# Design review: a minibinder for E. coli purine nucleoside phosphoramidase

The target is purine nucleoside phosphoramidase from Escherichia coli.

Target sequence: MAEETIFSKIIRREIPSDIVYQDDLVTAFRDISPQAPTHILIIPNILIPTVNDVSAEHEQALGRMITVAAKIAEQEGIAEDGYRLIMNTNRHGGQEVYHIHMHLLGGRPLGPMLAHKGL

Starting binder sequence: GNEALSDKFFNKVKKEVIKAANDKSKSKSERSDDMLDIIVKYYKKVQKVLKKLKKGSKEYKKVEKRGKKEIKKLMKEQLKFEREQ

Co-folded model of the target and the binder:
Amino acid sequence: MAEETIFSKIIRREIPSDIVYQDDLVTAFRDISPQAPTHILIIPNILIPTVNDVSAEHEQALGRMITVAAKIAEQEGIAEDGYRLIMNTNRHGGQEVYHIHMHLLGGRPLGPMLAHKGL
Amino acid sequence: GNEALSDKFFNKVKKEVIKAANDKSKSKSERSDDMLDIIVKYYKKVQKVLKKLKKGSKEYKKVEKRGKKEIKKLMKEQLKFEREQ
Repeated sequence: MAEETIFSKIIRREIPSDIVYQDDLVTAFRDISPQAPTHILIIPNILIPTVNDVSAEHEQALGRMITVAAKIAEQEGIAEDGYRLIMNTNRHGGQEVYHIHMHLLGGRPLGPMLAHKGL
Repeated sequence: GNEALSDKFFNKVKKEVIKAANDKSKSKSERSDDMLDIIVKYYKKVQKVLKKLKKGSKEYKKVEKRGKKEIKKLMKEQLKFEREQ
């Protein structure tokens, strides 16, 4: 299993990214293939491959992801109209990078939870 | 313009990433690491060139824009590779 992911490089600023928030626990950056007017990935700085690998020691970082999501939603102007937070786990969840990340999606109506638009 | 950031250089880097993805002598994890290392190395070369240029100049802006565009393409290739089983 890889010891680093492309997100690891983004966190360390070793490749370019549109980082919108970063602190000691989390980093948030715009998805390079956005599915909505606001599509931001919020990730813990520590590499945790899947949600199944979290433990109590990760709780502060995981909580920070949510409070940062709320802050970013306000900054993006989508707090009032609403947004969706999604974390995908493994094959059935559609996880693409094995570094947990939360999608913040907004800026338009997002449709049904299980609908799949051709994006 | 630095020769290392020419169209030929960008195409060479893309071919290196694709070659790394297809190296059947290595595990998927090893191939993924190799692809990422190539992308990081390329970005470092872009930054090294930018450091030698006057910030805000026409050449600086051209190198910066081209480097970001090409890195985005390479990142998409690596993400596509990770999706495949």

Every structure and outcome here is a computed prediction, plausible but untested by experiment.

## Design 1

With K15R, D37S and K54P in the starting binder, predicted affinity is about flat. Binder D37, on helix 2, only grazes target K9, while K15 on the binder's first helix and K54 in a loop have no lasting contact. The variant cannot be placed reliably on the target, so its new contacts are unknown. The starting binder remains the working design.

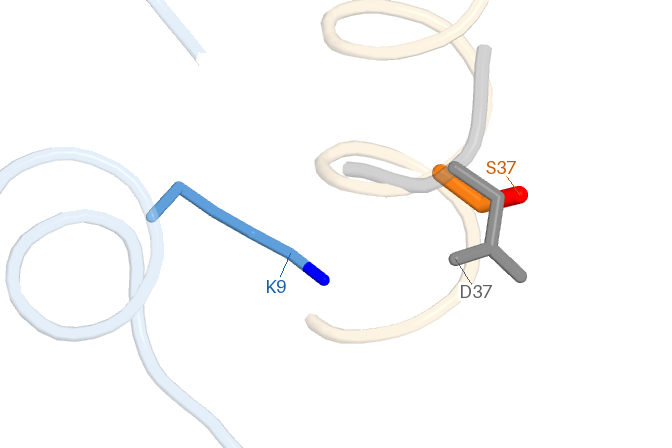
D37S is shown with target K9, with the old side chain in gray, the new one in orange and the target residue in blue. These views use one predicted model apiece and draw its polar contacts as dashes; a bond that most other predictions lack is treated as absent in the text.

## Design 2

The variant with S32I, V40Q and Q78Y is predicted to be slightly affinity-lowering. Binder V40 rests against target K9 and E14, whereas binder Q78 only brushes target I6 and binder S32 has no steady partner. Polar glutamine may suit the carbon stretches of those charged target side chains less well than valine, though there is no dependable pose to confirm it. None of the substitutions is kept.

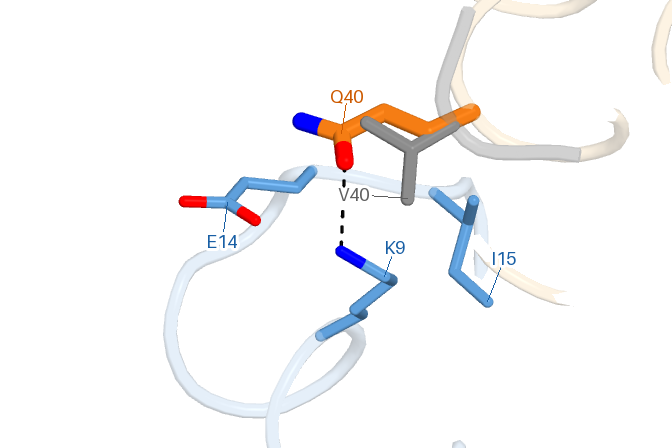
V40Q is shown with target K9, E14 and I15.

## Design 3

Given L36I, D37P and Q78Y, predicted binding drops. Binder L36 lies against target T5 and I6, and the other two positions are marginal contacts. Isoleucine branches closer to the backbone than leucine, and proline removes a backbone hydrogen bond from helix 2. Either could disturb this packing, but the variant's placement is uncertain. The working design is unchanged.

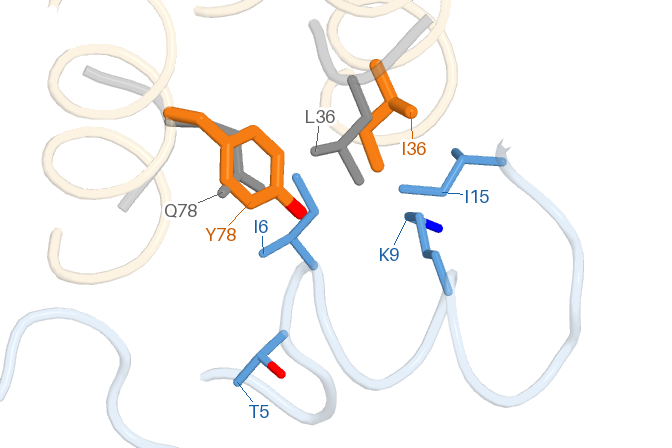
L36I and Q78Y are shown with target T5, I6, K9 and I15, with the old binder laid onto the new pose.

## Design 4

The change is S6D, L36M and R83K, and the modelled hold on the target is looser. Binder R83 packs against target E96 and forms a salt bridge with it, while binder S6 has no regular contact. Lysine keeps the charge but lacks arginine's broad hydrogen-bonding group, and flexible methionine may fit target T5 and I6 less snugly than leucine. No reliable pose separates these possibilities, and the variant is dropped.

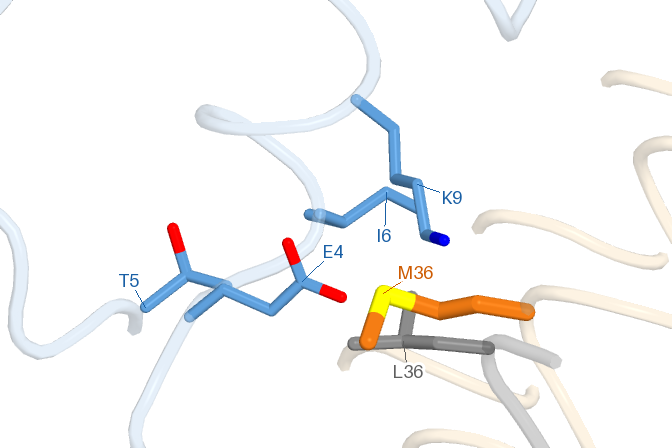
L36M is shown with target E4, T5, I6 and K9.

## Design 5

I read E16K, E64K and I71F as a predicted loss for binding. Of these positions, only binder I71 on helix 3 meets the target, at P16. A phenyl ring may be too bulky there, although the two charge reversals could also matter and the new contacts are unresolved. The starting binder stays in place.

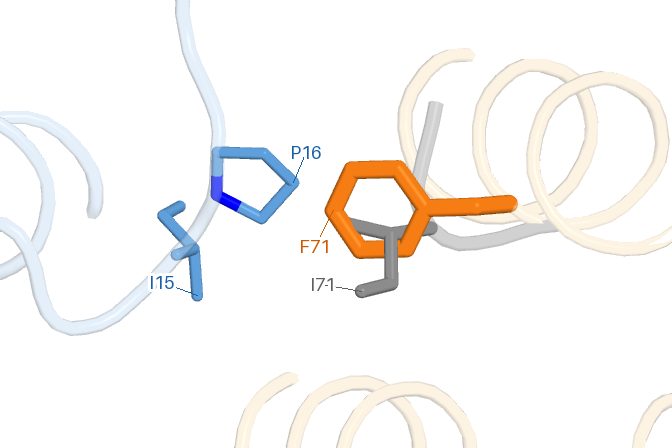
I71F is shown with target I15 and P16.

## Design 6

With D37Y, K76I and R83N, predicted affinity is down. In the working design, binder K76 leans on target I32 and binder R83 pairs with target E96. Short, neutral asparagine cannot make that salt bridge, which is one plausible cost. Without a trustworthy pose, the effects of the isoleucine and the bulky tyrosine remain open. Nothing is carried forward.

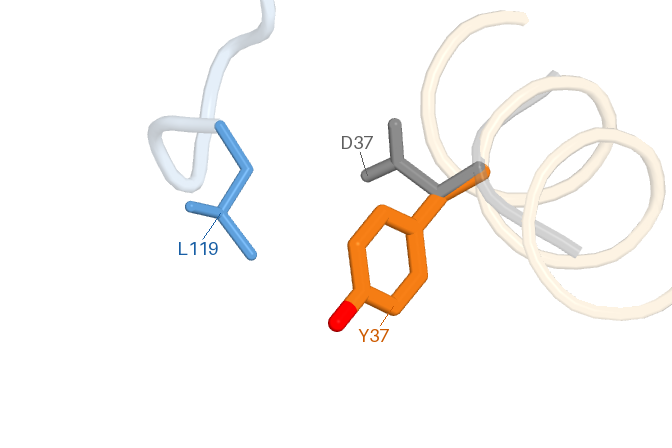
D37Y is shown with target L119, with the old binder superposed on the new pose.

## Design 7

The combination of I39W, V40F and K76H is modelled as affinity-lowering. Binder I39 just reaches target I15, and its neighbor V40 already meets target K9 and E14. Adjacent aromatic rings may crowd this face of helix 2, and histidine lacks the long chain that lysine lays against target I32. The variant has no well-defined placement and is set aside.

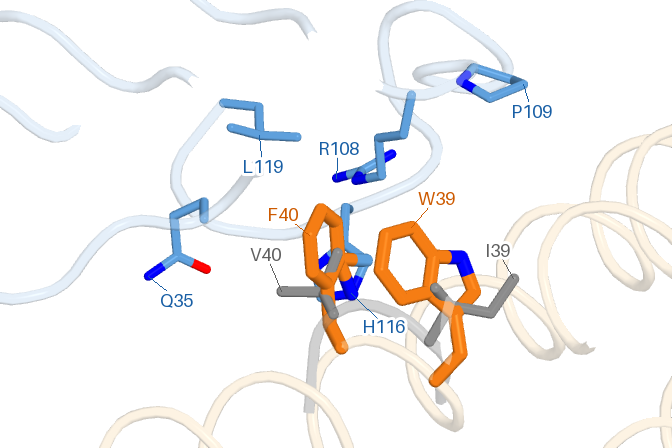
V40F and I39W are shown with target Q35, R108, P109, H116 and L119, with the old binder overlaid on the new pose.

## Design 8

Binding is expected to drop with S29V and K72M. Binder S29 hydrogen-bonds to the backbone of target A2, and binder K72 sits against target I32. Valine has no hydroxyl to offer that backbone, which may explain the decline, but the substitutions come together and the resulting pose is uncertain. Neither is adopted.

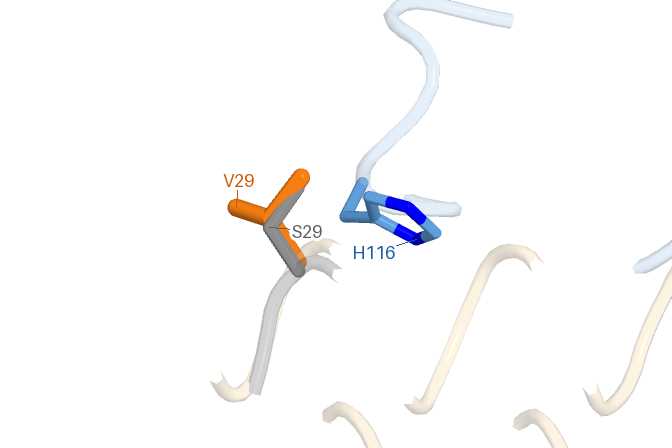
S29V is shown with target H116, with the old binder laid onto the new pose.

## Design 9

The substitutions are V40Q and M75K, and the predicted hold is looser. Binder M75 nestles among target I6, I10, I15 and I32. Lysine would bring a charge into this hydrophobic cluster, probably at a high cost in lost hydration, while glutamine makes the contact with target K9 and E14 more polar. No firm pose supports either inference, and the working design stands.

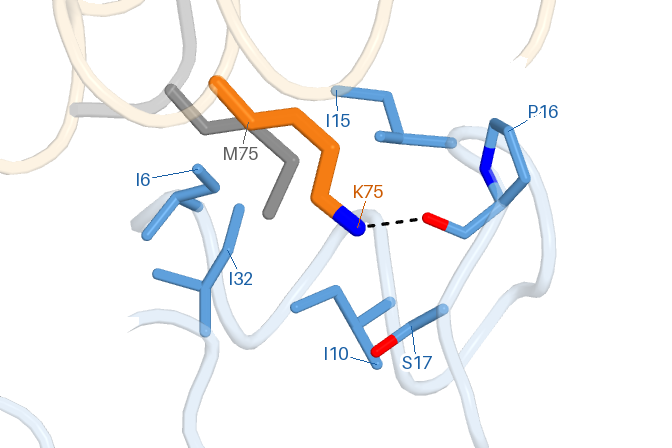
M75K is shown with target I6, I10, I15, P16, S17 and I32.

## Design 10

As I see it, D33V with I71L is a computed loss for binding. Binder D33 skims target A2 and E4, and binder I71 presses on target P16. Leucine matches isoleucine in size but carries its branch farther out, which may fit the proline less well. The new contacts cannot be assigned, so the valine could equally be responsible. Both are discarded.

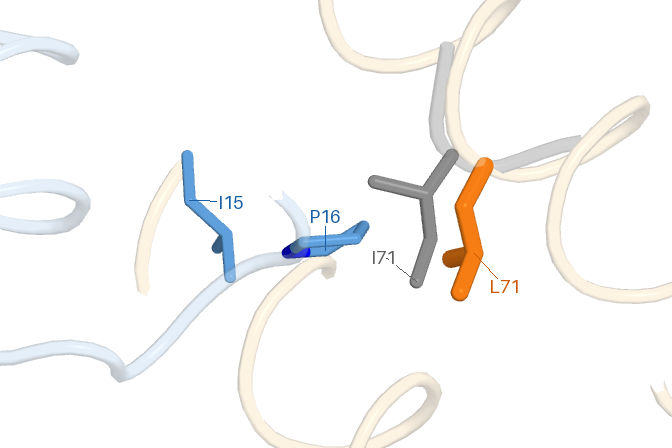
I71L is shown with target I15 and P16.

## Design 11

With K72F alone, predicted affinity is up. Binder K72 packs against target I32, and F72 keeps that contact while also reaching target P16. An uncharged ring probably covers these nonpolar side chains better than lysine does, and aromatic faces often pair well with proline. Here the gain belongs to a single substitution, and this variant becomes the working design.

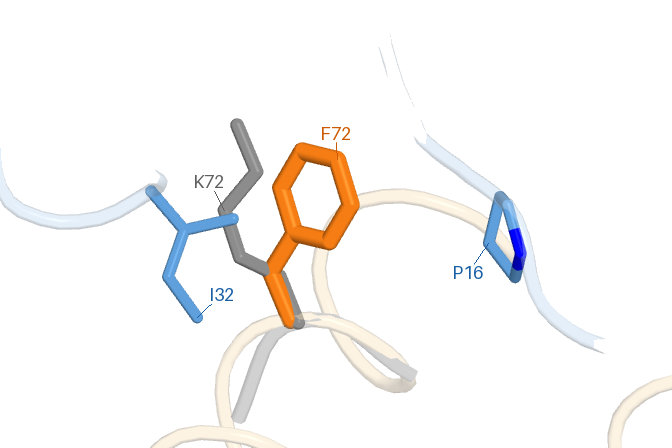
K72F is shown with target P16 and I32.

## Design 12

The set F72K, K76W and Q78F is predicted to be strongly affinity-lowering. It removes the ring that covers target P16 and I32, and adds aromatics at binder position 76, beside target I32, and position 78, at the edge of target I6. Undoing the previous gain likely explains part of the fall. With no reliable pose, the added rings are hard to judge. The K72F binder remains the working design.

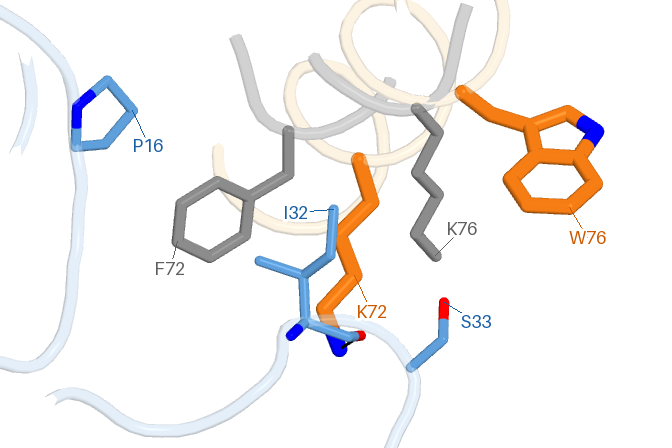
F72K and K76W are shown with target P16, I32 and S33.

## Design 13

Given I71Y and K76Y, modelled binding drops sharply. Binder I71 and K76 contact target P16 and I32 respectively, the same residues that binder F72 spans. Two more rings may overfill this part of helix 3, in keeping with the decline in the design containing I71F. The variant's own contacts are undetermined, and it is not kept.

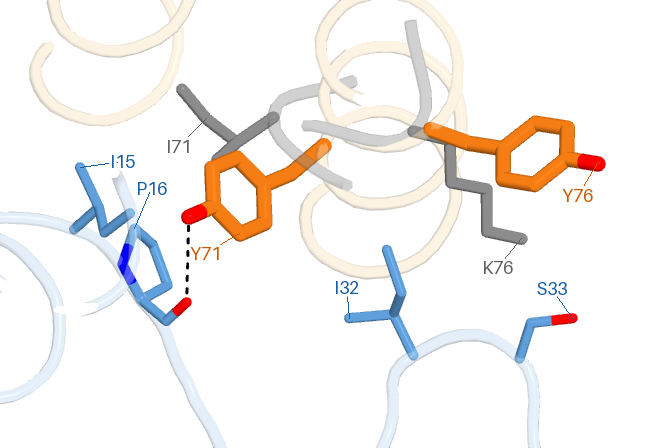
I71Y and K76Y are shown with target I15, P16, I32 and S33.

## Design 14

The change is L36T, V40N and L79K, and the expected hold is far looser. Beforehand, binder L36 meets target T5 and I6, binder V40 meets target K9, and binder L79 meets target I6. Each hydrophobic side chain becomes polar or charged, which plausibly strips the nonpolar cover from around target I6. No convincing pose emerges, and the working design is unchanged.

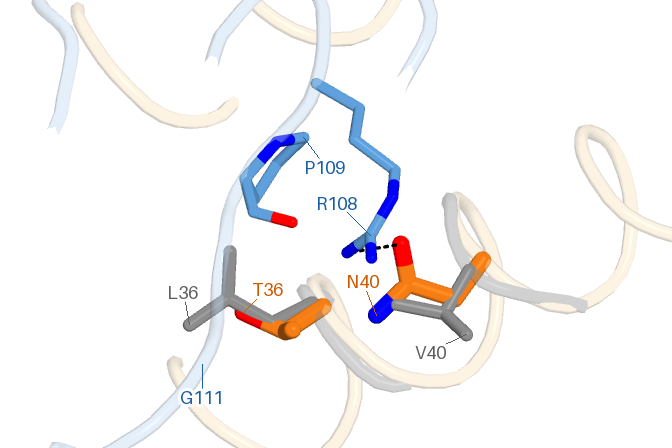
V40N and L36T are shown with target R108, P109 and G111, with the old binder superposed on the new pose.

## Design 15

I take Y43W, I71T and E82L to be a large predicted gain for binding. Binder Y43 lies against target E14, I15 and P16, while W43 keeps to I15 and P16. Binder T71 preserves the contact with target P16. Binder E82 grazes target E96, and L82 lightly touches both E96 and V97. Elsewhere, binder L79 loses its packing against target I6.

The contacts alone do not explain so large a gain. Tryptophan may cover the nonpolar surface more fully, the smaller threonine may leave it room, and leucine removes a negative charge near target E96. None is tested alone, and all three enter the working design.

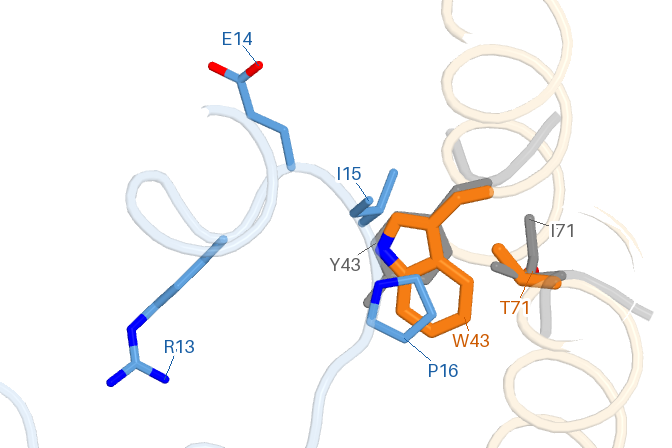
Y43W and I71T are shown with target R13, E14, I15 and P16.

## Design 16

The variant with I18L, F72M and Q78E is computed to be slightly affinity-enhancing. Binder F72 at this stage touches target P16, S17 and I32, and M72 retains only I32. Meanwhile, binder M75 gains target P16 and binder L79 regains target I6. Binder position 78 still just skims target I6, and position 18 has no stable contact before or after. Flexible methionine may let helix 3 settle differently, though its share of the gain is unknown. All three substitutions are carried forward.

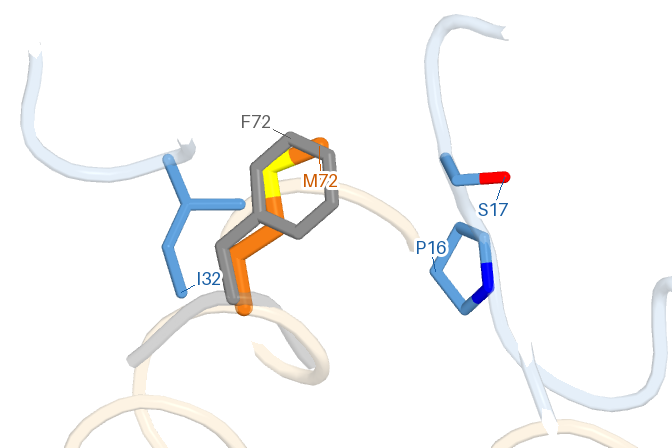
F72M is shown with target P16, S17 and I32.

## Design 17

With W43H, M75I and K76V, predicted binding falls steeply. Binder I75 keeps target I6 and I15 but lacks methionine's reach to P16 and I32, and binder V76 only grazes target I32. Binder M72 shifts from target I32 to P16, while binder L79 loses target I6 and I32.

Binder H43 adds target E14 to the contacts tryptophan makes, and binder D37 gains a salt bridge with target K9, but these do not compensate. The likeliest reading is that shorter, branched side chains leave target I32 poorly covered. The previous working design is retained.

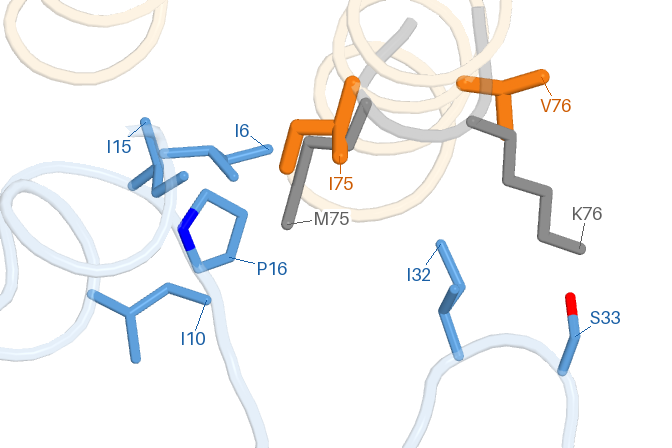
M75I and K76V are shown with target I6, I10, I15, P16, I32 and S33.

## Design 18

The only substitution is E78F, and the modelled hold is neither appreciably tighter nor looser. Binder F78 packs against target I6, which glutamate scarcely reaches. However, binder L36 loses target T5, and binder M75 loses target P16 and I32. The new contact seems to come at the expense of existing ones, and the working design keeps E78.

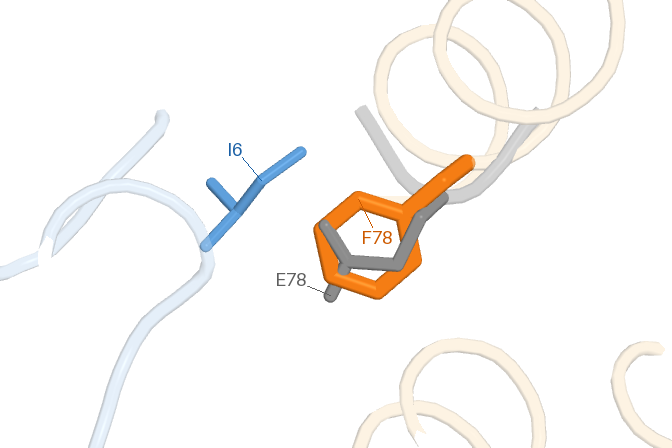
E78F is shown with target I6.

## Design 19

In my reading, K28A with D33S is a predicted gain for binding. Binder position 28 has no persistent contact as lysine or alanine, and D33S gives up a faint contact with target E4. Packing therefore does not explain the result. Removing a negative charge near target E4 might help, but D33V also removes it and belongs to a design that fares worse. Both substitutions join the working design.

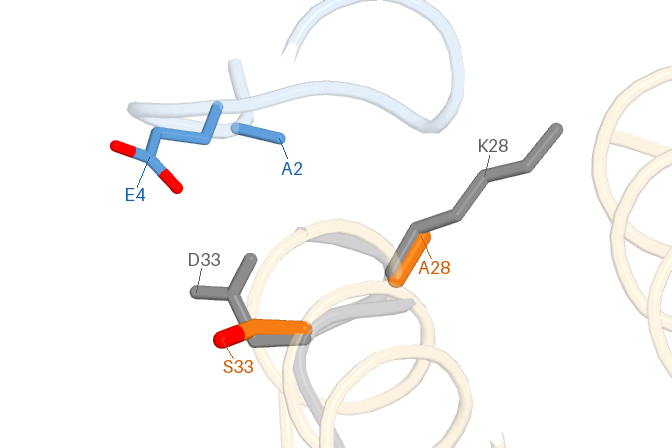
D33S and K28A are shown with target A2 and E4.

## The final design

Design 19 is the best overall and is predicted to bind far better than the starting binder. It carries I18L, K28A, D33S, Y43W, I71T, K72M, Q78E and E82L.

Final binder sequence: GNEALSDKFFNKVKKEVLKAANDKSKSASERSSDMLDIIVKYWKKVQKVLKKLKKGSKEYKKVEKRGKKETMKLMKEELKFLREQ

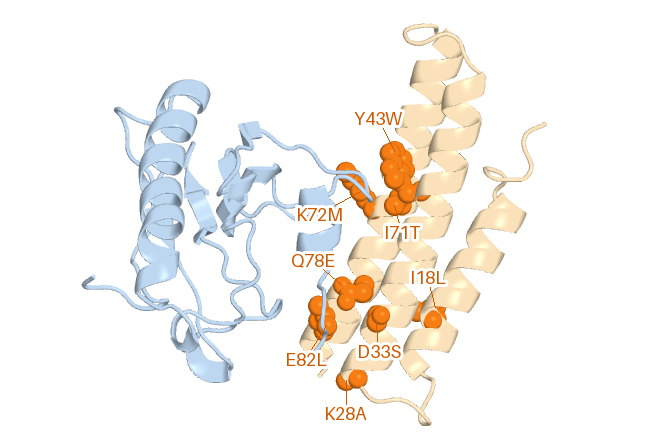
The final complex is shown with the target in pale blue, the binder in pale orange and the side chains that differ from the start as orange spheres.

## What this target wants from a binder

The predictions favor nonpolar cover over target I6, I15, P16 and I32, supplied by binder helices 2 and 3. At the center, the long, unbranched binder M75 reaches across this whole patch. Binder L36 covers target T5 and I6, binder L79 covers target I6 and I32, and the compact binder V40 lies against target K9 and E14.

Around target P16, the favored binder arrangement is a large aromatic at 43 with a small threonine at 71, alongside K68, although W43 and T71 only arrive together with L82. At binder position 72, phenylalanine outperforms lysine in isolation. Methionine also serves in the later designs, though it is not a steady contact in the final one. Binder K76 lays its long chain against target I32, and every design that replaces it fares worse, always with other substitutions present.

At the edges, the predictions favor keeping binder S29 for its hydrogen bond to the backbone of target A2, and binder R83 for its salt bridge with target E96. Beside it, binder L82 offers a nonpolar partner to target V97.

The predictions argue against polar or charged replacements at binder positions 36, 40, 75 and 79, short branched side chains at 75 and 76, aromatics at 71 and 76, and proline within helix 2. These cautions all come from combined substitutions, so each is provisional. An added contact is not enough in itself, and appears to bring little when it displaces the central packing of binder M75.